Substitutions in a minibinder against monooxygenase YcnE

The target is monooxygenase YcnE: MLIVHAKLPILPEKREEFLGAVTGLIEASNAEEGVLSYRLFESVDTPNEFLMFEHYVDDAALTTHLQSPHFQAAGGALGGWLSGPPSVTKHEAGEGVDVPLG

The starting binder is: MARRRFRVRVEHEGRVFEAVIEAPDDRPANELLFALKLVVVFGGSPSLVDMLESLEERLRREGYEVEMSPELREYARAIREAARR

This is the structural model for those sequences.
Amino acid sequence: MLIVHAKLPILPEKREEFLGAVTGLIEASNAEEGVLSYRLFESVDTPNEFLMFEHYVDDAALTTHLQSPHFQAAGGALGGWLSGPPSVTKHEAGEGVDVPLG
Amino acid sequence: MARRRFRVRVEHEGRVFEAVIEAPDDRPANELLFALKLVVVFGGSPSLVDMLESLEERLRREGYEVEMSPELREYARAIREAARR
């Protein structure tokens, strides 16, 4: 399994454009068979610093996602909204184990 | 406005991929870094190479001077050749 973190600092004046564009990306990405999770988070300590948390079954699923029209459309525009250096990391992970809380 | 040189650099699996852009601020460099990371970290995707090259073309049209390292150029070419069958 693969986990991808895309840390995206967004210009405050582009926040609404960014959120509008990624809404469709998130919905379409979660509809992909090989995408286990595709969710956007924002740092509570650092406004406009976003993390896209992406979870894929394998490398083929990630490749399919990167070639998708919804990724190409959003990814091509996203760079113009950055307020600072982005971070993109890929992590190989085993299957997650549910931790009992009670 | 004074132009500054910004070097964007991605190291992946022991290889170093670089680009240099001359610009008045770091916004174009951040954009270039994002595209570069996508190509290098997620290699084997010709659509990401297209995105990077389209970005390069747009930046040059806007008057920025952009230089891609020879290793980056070769990597992009190899991705496209591997995808042709």

All structures are computed, and the effect of each substitution is inferred from a prediction of the interface rather than measured.

The first variant changes the binder's Pro46 to Ser, at a position in helix 2 with no stable target contact. The substitution is predicted to be tolerated, and the starting design remains the running best. Serine does not engage the target either, which probably explains the neutral result, although binder Leu48 loses its packing against target Leu66.

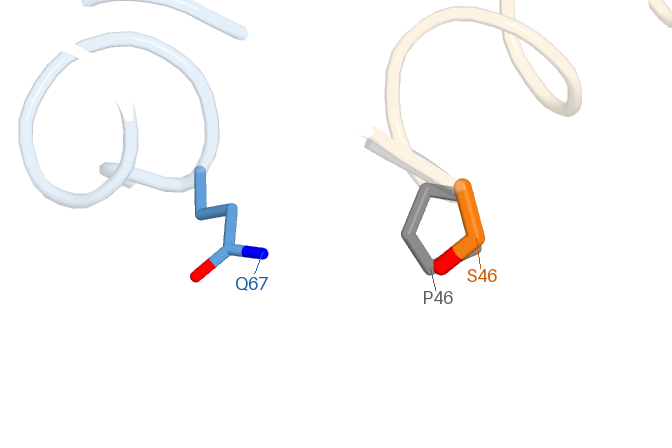
Pro46 to Ser near target Gln67, with the old side chain gray, the new one orange and the target blue. In every panel, a dashed line is a polar contact in that particular model; the text counts only contacts that most of the models share.

Three substitutions in helix 1 come together: Glu31 to Ala, Ala35 to Phe and Lys37 to Arg. Glu31 rests against target Gly79, Ala35 has no lasting contact, and Lys37 grazes target Pro86 and Val88. Predicted affinity is essentially unchanged, and none is kept. Phe35 gains contact with target Gly75, perhaps offset by reduced packing at binder positions 31, 33 and 34, while Arg37 only skims the surface.

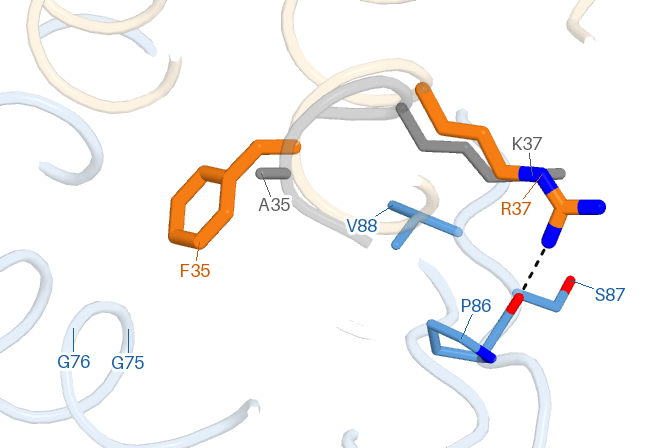
Lys37 to Arg and Ala35 to Phe, with target Gly75, Pro86 and Val88.

Lys37 to Gln alone replaces the same lysine at the edge of target Pro86 and Val88. The modelled interaction gets much stronger, and this variant becomes the running best. Gln37 lies along target Pro86, Ser87 and Val88 and hydrogen bonds to the backbone of Pro86 and Val88, while binder Val41 reaches target Thr89. An amide can both donate and accept hydrogen bonds, which likely suits the exposed backbone where this target strand begins.

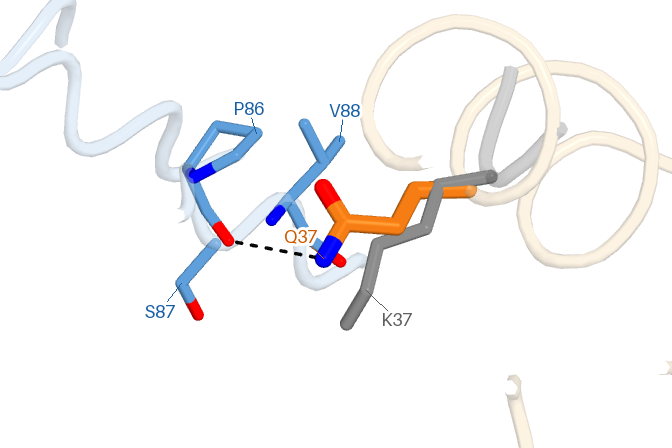
Lys37 to Gln beside target Pro86, Ser87 and Val88.

Leu48 to Met alters a helix 2 residue in light contact with target Leu66 and Phe71. Predicted affinity decreases, so leucine stays. Methionine settles against target Phe71, but binder Leu38 loses contact with target Val88, suggesting that the longer side chain disturbs nearby packing.

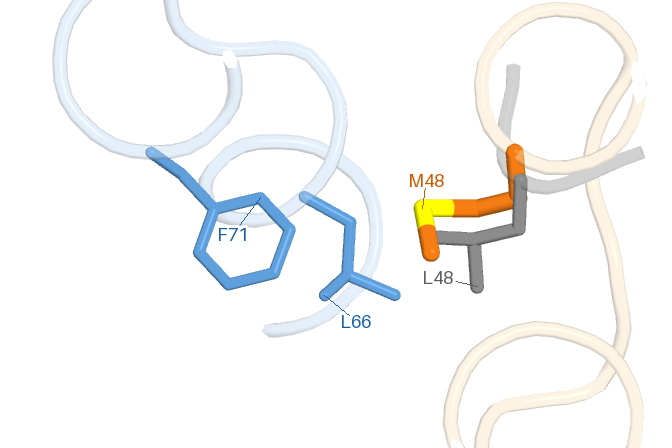
Leu48 to Met, with target Leu66 and Phe71.

The next variant combines Phe34 to Leu in helix 1 with Gly43 to Pro and Ser45 to His in the following loop. Phe34 contacts target Leu8, Leu78, Gly79, Leu82, Pro86 and Val88, whereas neither loop residue has a steady partner. The combination is predicted to be advantageous and becomes the running best. Leu34 retains only target Leu82 and Pro86, His45 meets target Thr63 and Leu66, and Pro43 brushes target Lys90. The added loop contacts or a stiffer loop may help, but the individual effects cannot be separated.

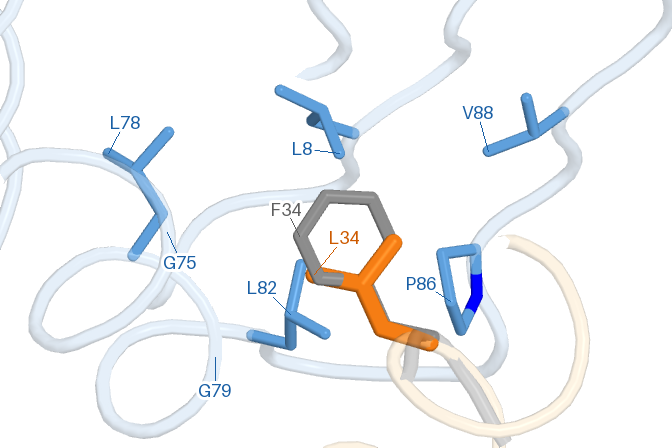
Phe34 to Leu among target Leu8, Leu78, Leu82, Pro86 and Val88.

Arg27 to Val shortens a helix 1 residue that lies against target Leu11 and, in the starting design, forms a salt bridge with target Glu13. The change is predicted to be severely damaging and is discarded. No reliable binding pose emerges. Valine plausibly lacks the reach and charge that this site favors.

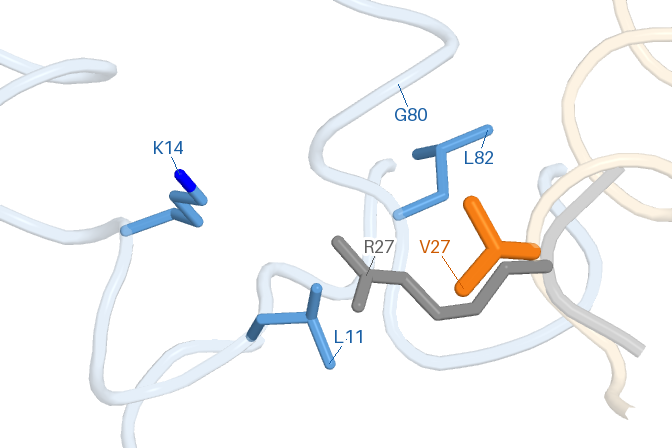
Arg27 to Val, laid onto the earlier design's pose, near target Leu11, Lys14 and Leu82.

Glu31 to Val and Leu34 to Val replace residues that touch target Gly79 and target Leu82 and Pro86, respectively. Predicted affinity decreases sharply, and neither is retained. The binder cannot be placed with confidence, so contacts offer no explanation, though two β-branched residues a turn apart could destabilize helix 1.

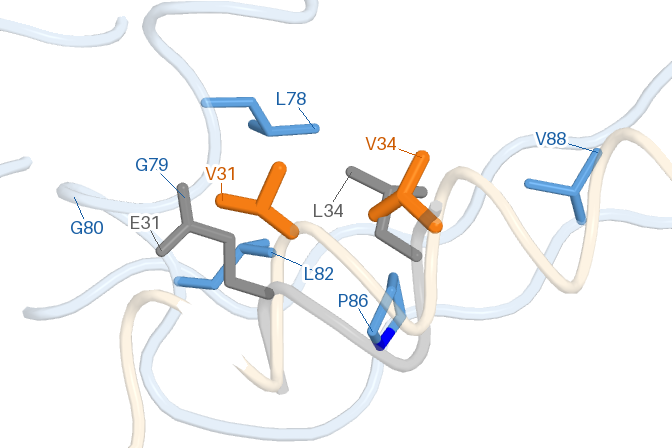
Leu34 to Val and Glu31 to Val, with target Gly79, Leu82 and Pro86.

Leu34 to Phe is paired with Phe42 to Tyr. Leu34 touches target Leu82 and Pro86, and the binder's loop residue Phe42 sits among target Val4, Leu62, Leu66, Val88 and Lys90. The modelled interaction gets much weaker, and the pair is dropped. Phe34 adds target Leu8 and Val88, Tyr42 keeps the same neighbors, and binder Val41 loses target Thr89. Burying a hydroxyl in a mostly nonpolar pocket may be costly, but this variant does not isolate that effect.

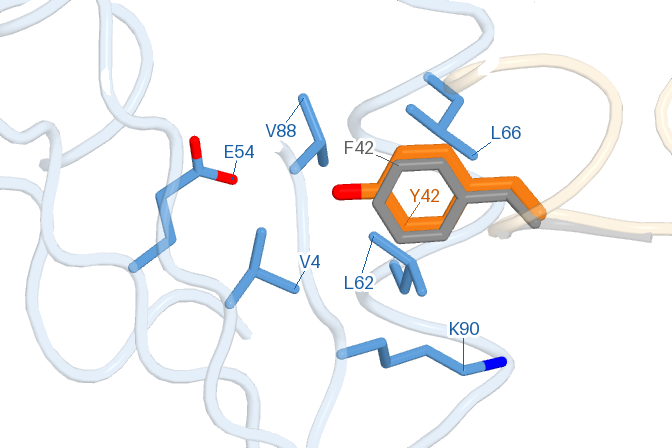
Phe42 to Tyr among target Val4, Leu62, Leu66, Val88 and Lys90.

Leu48 to Val trims a side chain that now rests on target Phe71. This is predicted to diminish binding and is not kept. Valine contacts target Leu66 instead, and binder Val41 loses target Thr89. The shorter side chain may be unable to reach the aromatic ring.

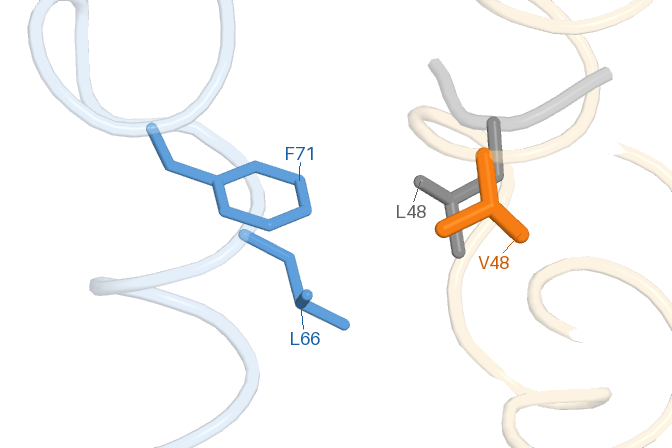
Leu48 to Val, with target Leu66 and Phe71.

Phe42 to Tyr is then made alone, in the pocket lined by target Val4, Leu62, Leu66, Val88 and Lys90. Predicted affinity decreases greatly, so phenylalanine stays. The binder adopts a different pose, with Tyr42 against target Leu82, Gly84, Pro85 and Pro86 and hydrogen bonded to the Gly84 backbone. This supports the inference that the original pocket accommodates a hydroxyl poorly.

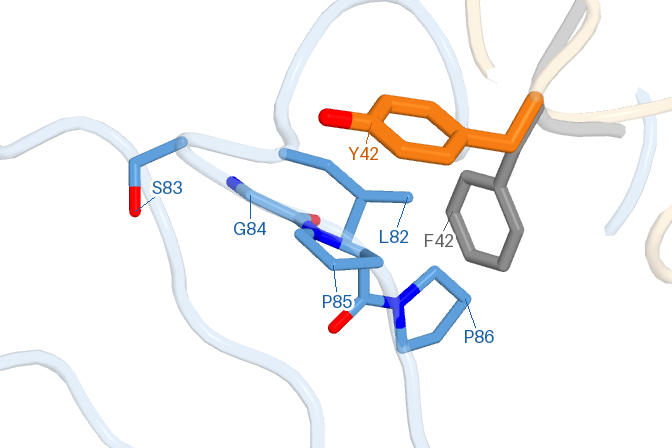
Phe42 to Tyr, with the old binder laid onto the new pose, near target Leu82, Gly84, Pro85 and Pro86.

His12 to Lys, at a position in strand 1 without stable target contact, accompanies Glu31 to Ala, opposite target Gly79. Together they are predicted to boost binding, and both enter the running best. Ala31 still touches target Gly79 and Lys12 remains unengaged, while binder Leu34 gains target Leu78 and binder Val41 loses target Thr89. A small, helix-favoring alanine may fit better against the target helix. It cannot be credited alone, however, and it brought no net gain in an earlier combination.

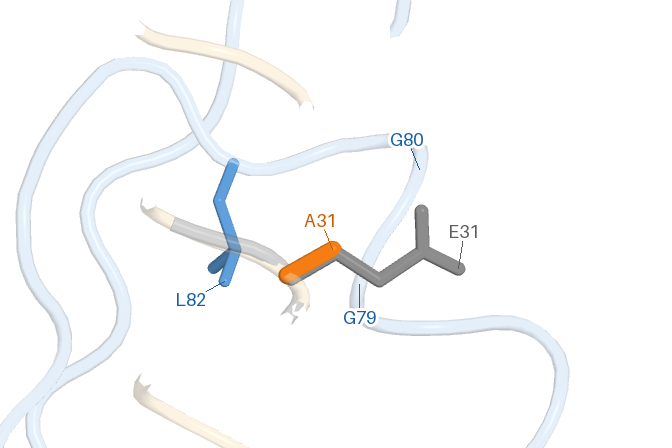
Glu31 to Ala beside target Gly79, Gly80 and Leu82.

Asn30 to Asp and Gln37 to Arg introduce charges into helix 1, where Asn30 contacts target Leu82 and Gly84 and Gln37 bonds to the target backbone. The pair is predicted to be highly damaging and is discarded. Asp30 keeps the same neighbors, but Arg37 retains only the hydrogen bond to target Pro86. Losing the bond to target Val88 and the surrounding packing is a likely cause, though the aspartate's charge may contribute.

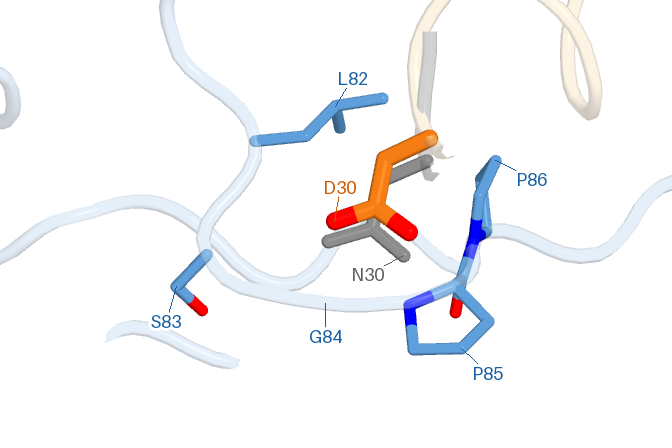
Asn30 to Asp near target Leu82, Gly84 and Pro85.

Another variant carries Asp26 to Ala, Leu34 to Phe and Leu48 to Thr. Asp26 in helix 1 grazes target Ser83, Leu34 contacts target Leu78, Leu82 and Pro86, and Leu48 meets target Phe71. The modelled interaction gets weaker, leaving the running best unchanged. Ala26 has no steady contact, Phe34 trades target Leu82 for Gly75 and Val88, and Thr48 only brushes target Leu66. Lost hydrophobic packing at position 48 may outweigh new contacts from binder Val41 and Met51 to target Lys90 and Phe71, respectively.

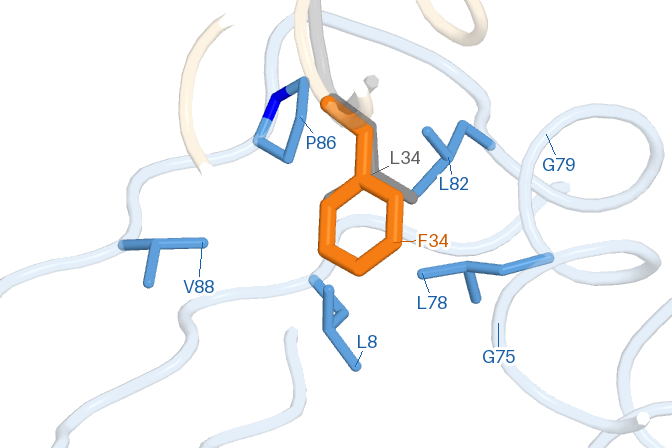
Leu34 to Phe among target Gly75, Leu78, Leu82, Pro86 and Val88.

Asn30 to Ile replaces the polar side chain next to target Leu82 and Gly84. Predicted affinity decreases, and asparagine is retained. Isoleucine has the same partners, but binder Arg27 exchanges its salt bridge with target Glu13 for a hydrogen bond to the backbone of target Leu82, and binder Gln37 loses packing against target Val88. The cost may therefore be indirect.

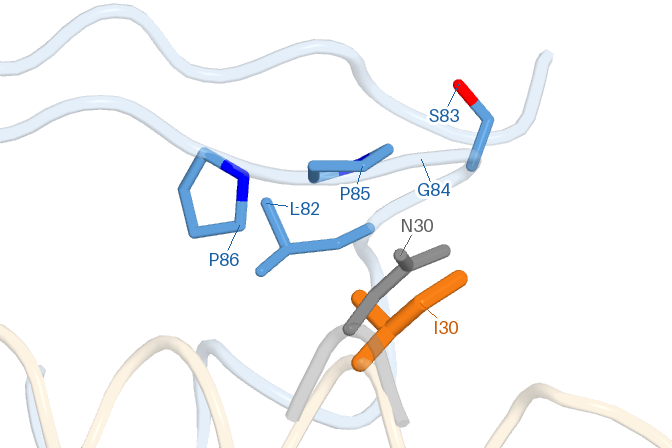
Asn30 to Ile near target Leu82, Gly84 and Pro85.

Ala2 to Glu, Leu33 to Ala and Gln37 to Tyr are made together. Ala2 is a loop residue with no lasting contact, Leu33 in helix 1 covers target Pro85 and Pro86, and Gln37 bonds to target Pro86 and Val88. The set is predicted to diminish binding greatly and is dropped. Glu2 stays unengaged, Ala33 loses target Pro85, and binder Leu38 loses target Val88. Tyr37 preserves the packing but not the backbone hydrogen bonds, suggesting that covering this strand is not enough.

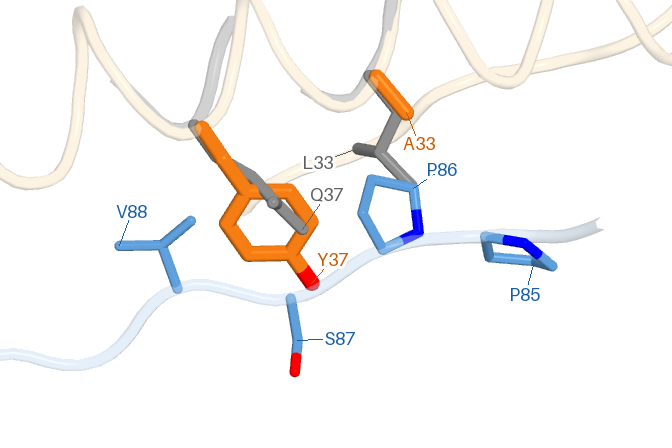
Gln37 to Tyr and Leu33 to Ala along target Pro85 through Val88.

Leu48 to Tyr enlarges the residue facing target Phe71. The modelled interaction gets far weaker, and leucine again stays. The variant has no dependable pose. Taken with the methionine and valine results, this suggests a site that selects for leucine's size and shape.

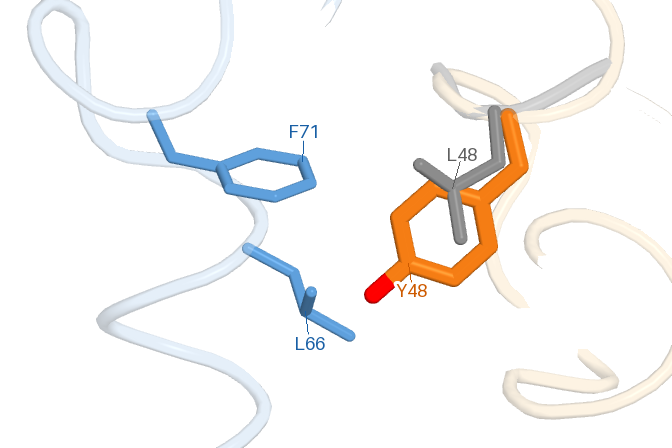
Leu48 to Tyr, laid onto the earlier design's pose, with target Leu66 and Phe71.

Gln37 to Leu is combined with Val41 to Met and Arg58 to Thr. Gln37 bonds to the target backbone, Val41 in helix 1 touches target Val88, and Arg58 in helix 2 skims target Gly76. Predicted affinity decreases steeply, and none is carried forward. The pose is too uncertain to assign contacts. Leucine's side chain cannot form glutamine's hydrogen bonds, although the other substitutions may share responsibility.

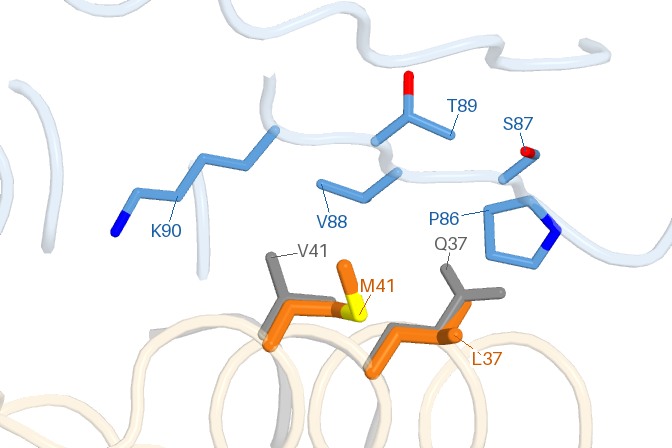
Gln37 to Leu and Val41 to Met along target Pro86 through Lys90.

His45 to Val changes the loop residue lying against target Thr63 and Leu66. The substitution is predicted to be tolerated, with no clear gain, so histidine stays. Valine keeps only target Leu66, suggesting that the contact with target Thr63 is dispensable.

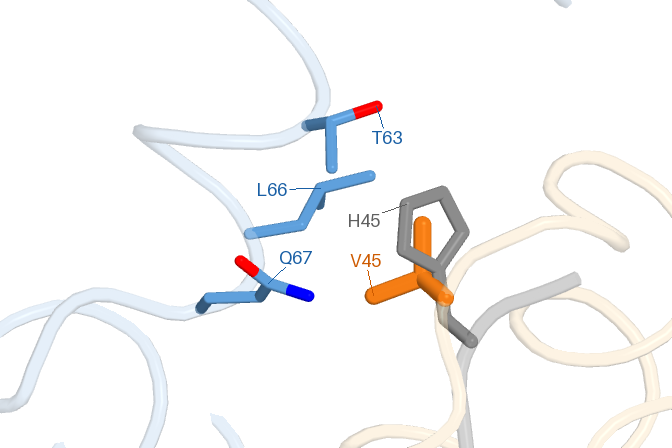
His45 to Val beside target Thr63, Leu66 and Gln67.

The best design overall carries His12 to Lys, Glu31 to Ala, Phe34 to Leu, Lys37 to Gln, Gly43 to Pro and Ser45 to His. Its interface is modelled with confidence, and its predicted binding is much stronger than that of the starting design.

Its sequence is: MARRRFRVRVEKEGRVFEAVIEAPDDRPANALLLALQLVVVFPGHPSLVDMLESLEERLRREGYEVEMSPELREYARAIREAARR

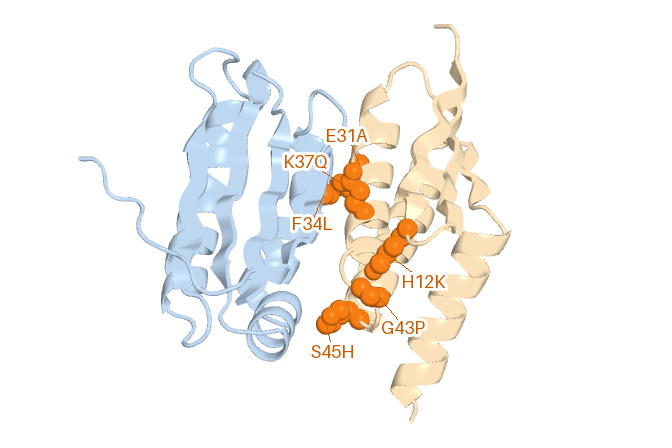
The final complex, with the target pale blue, the binder pale orange and the side chains that differ from the start as orange spheres.

Against YcnE, the predictions favor a largely hydrophobic binder face anchored by hydrogen bonds to the target backbone. The clearest preferences are glutamine at binder position 37, bonding to target Pro86 and Val88, phenylalanine at 42, in the pocket around target Val4, Leu62 and Leu66, and arginine at 27, beside target Leu11 and Glu13. Leucine is preferred at 48, against target Phe71, and asparagine over isoleucine at 30. Binder Ala31, Leu33 and Leu34 fit the target surface from Leu78 to Pro86, although their support comes only from combined substitutions, and position 45 accepts histidine or valine. The predictions disfavor a hydroxyl on the ring at 42, valine at 27, and longer, shorter or aromatic replacements at 48. They also disfavor the combinations that remove the amide at 37 or place valine at both 31 and 34.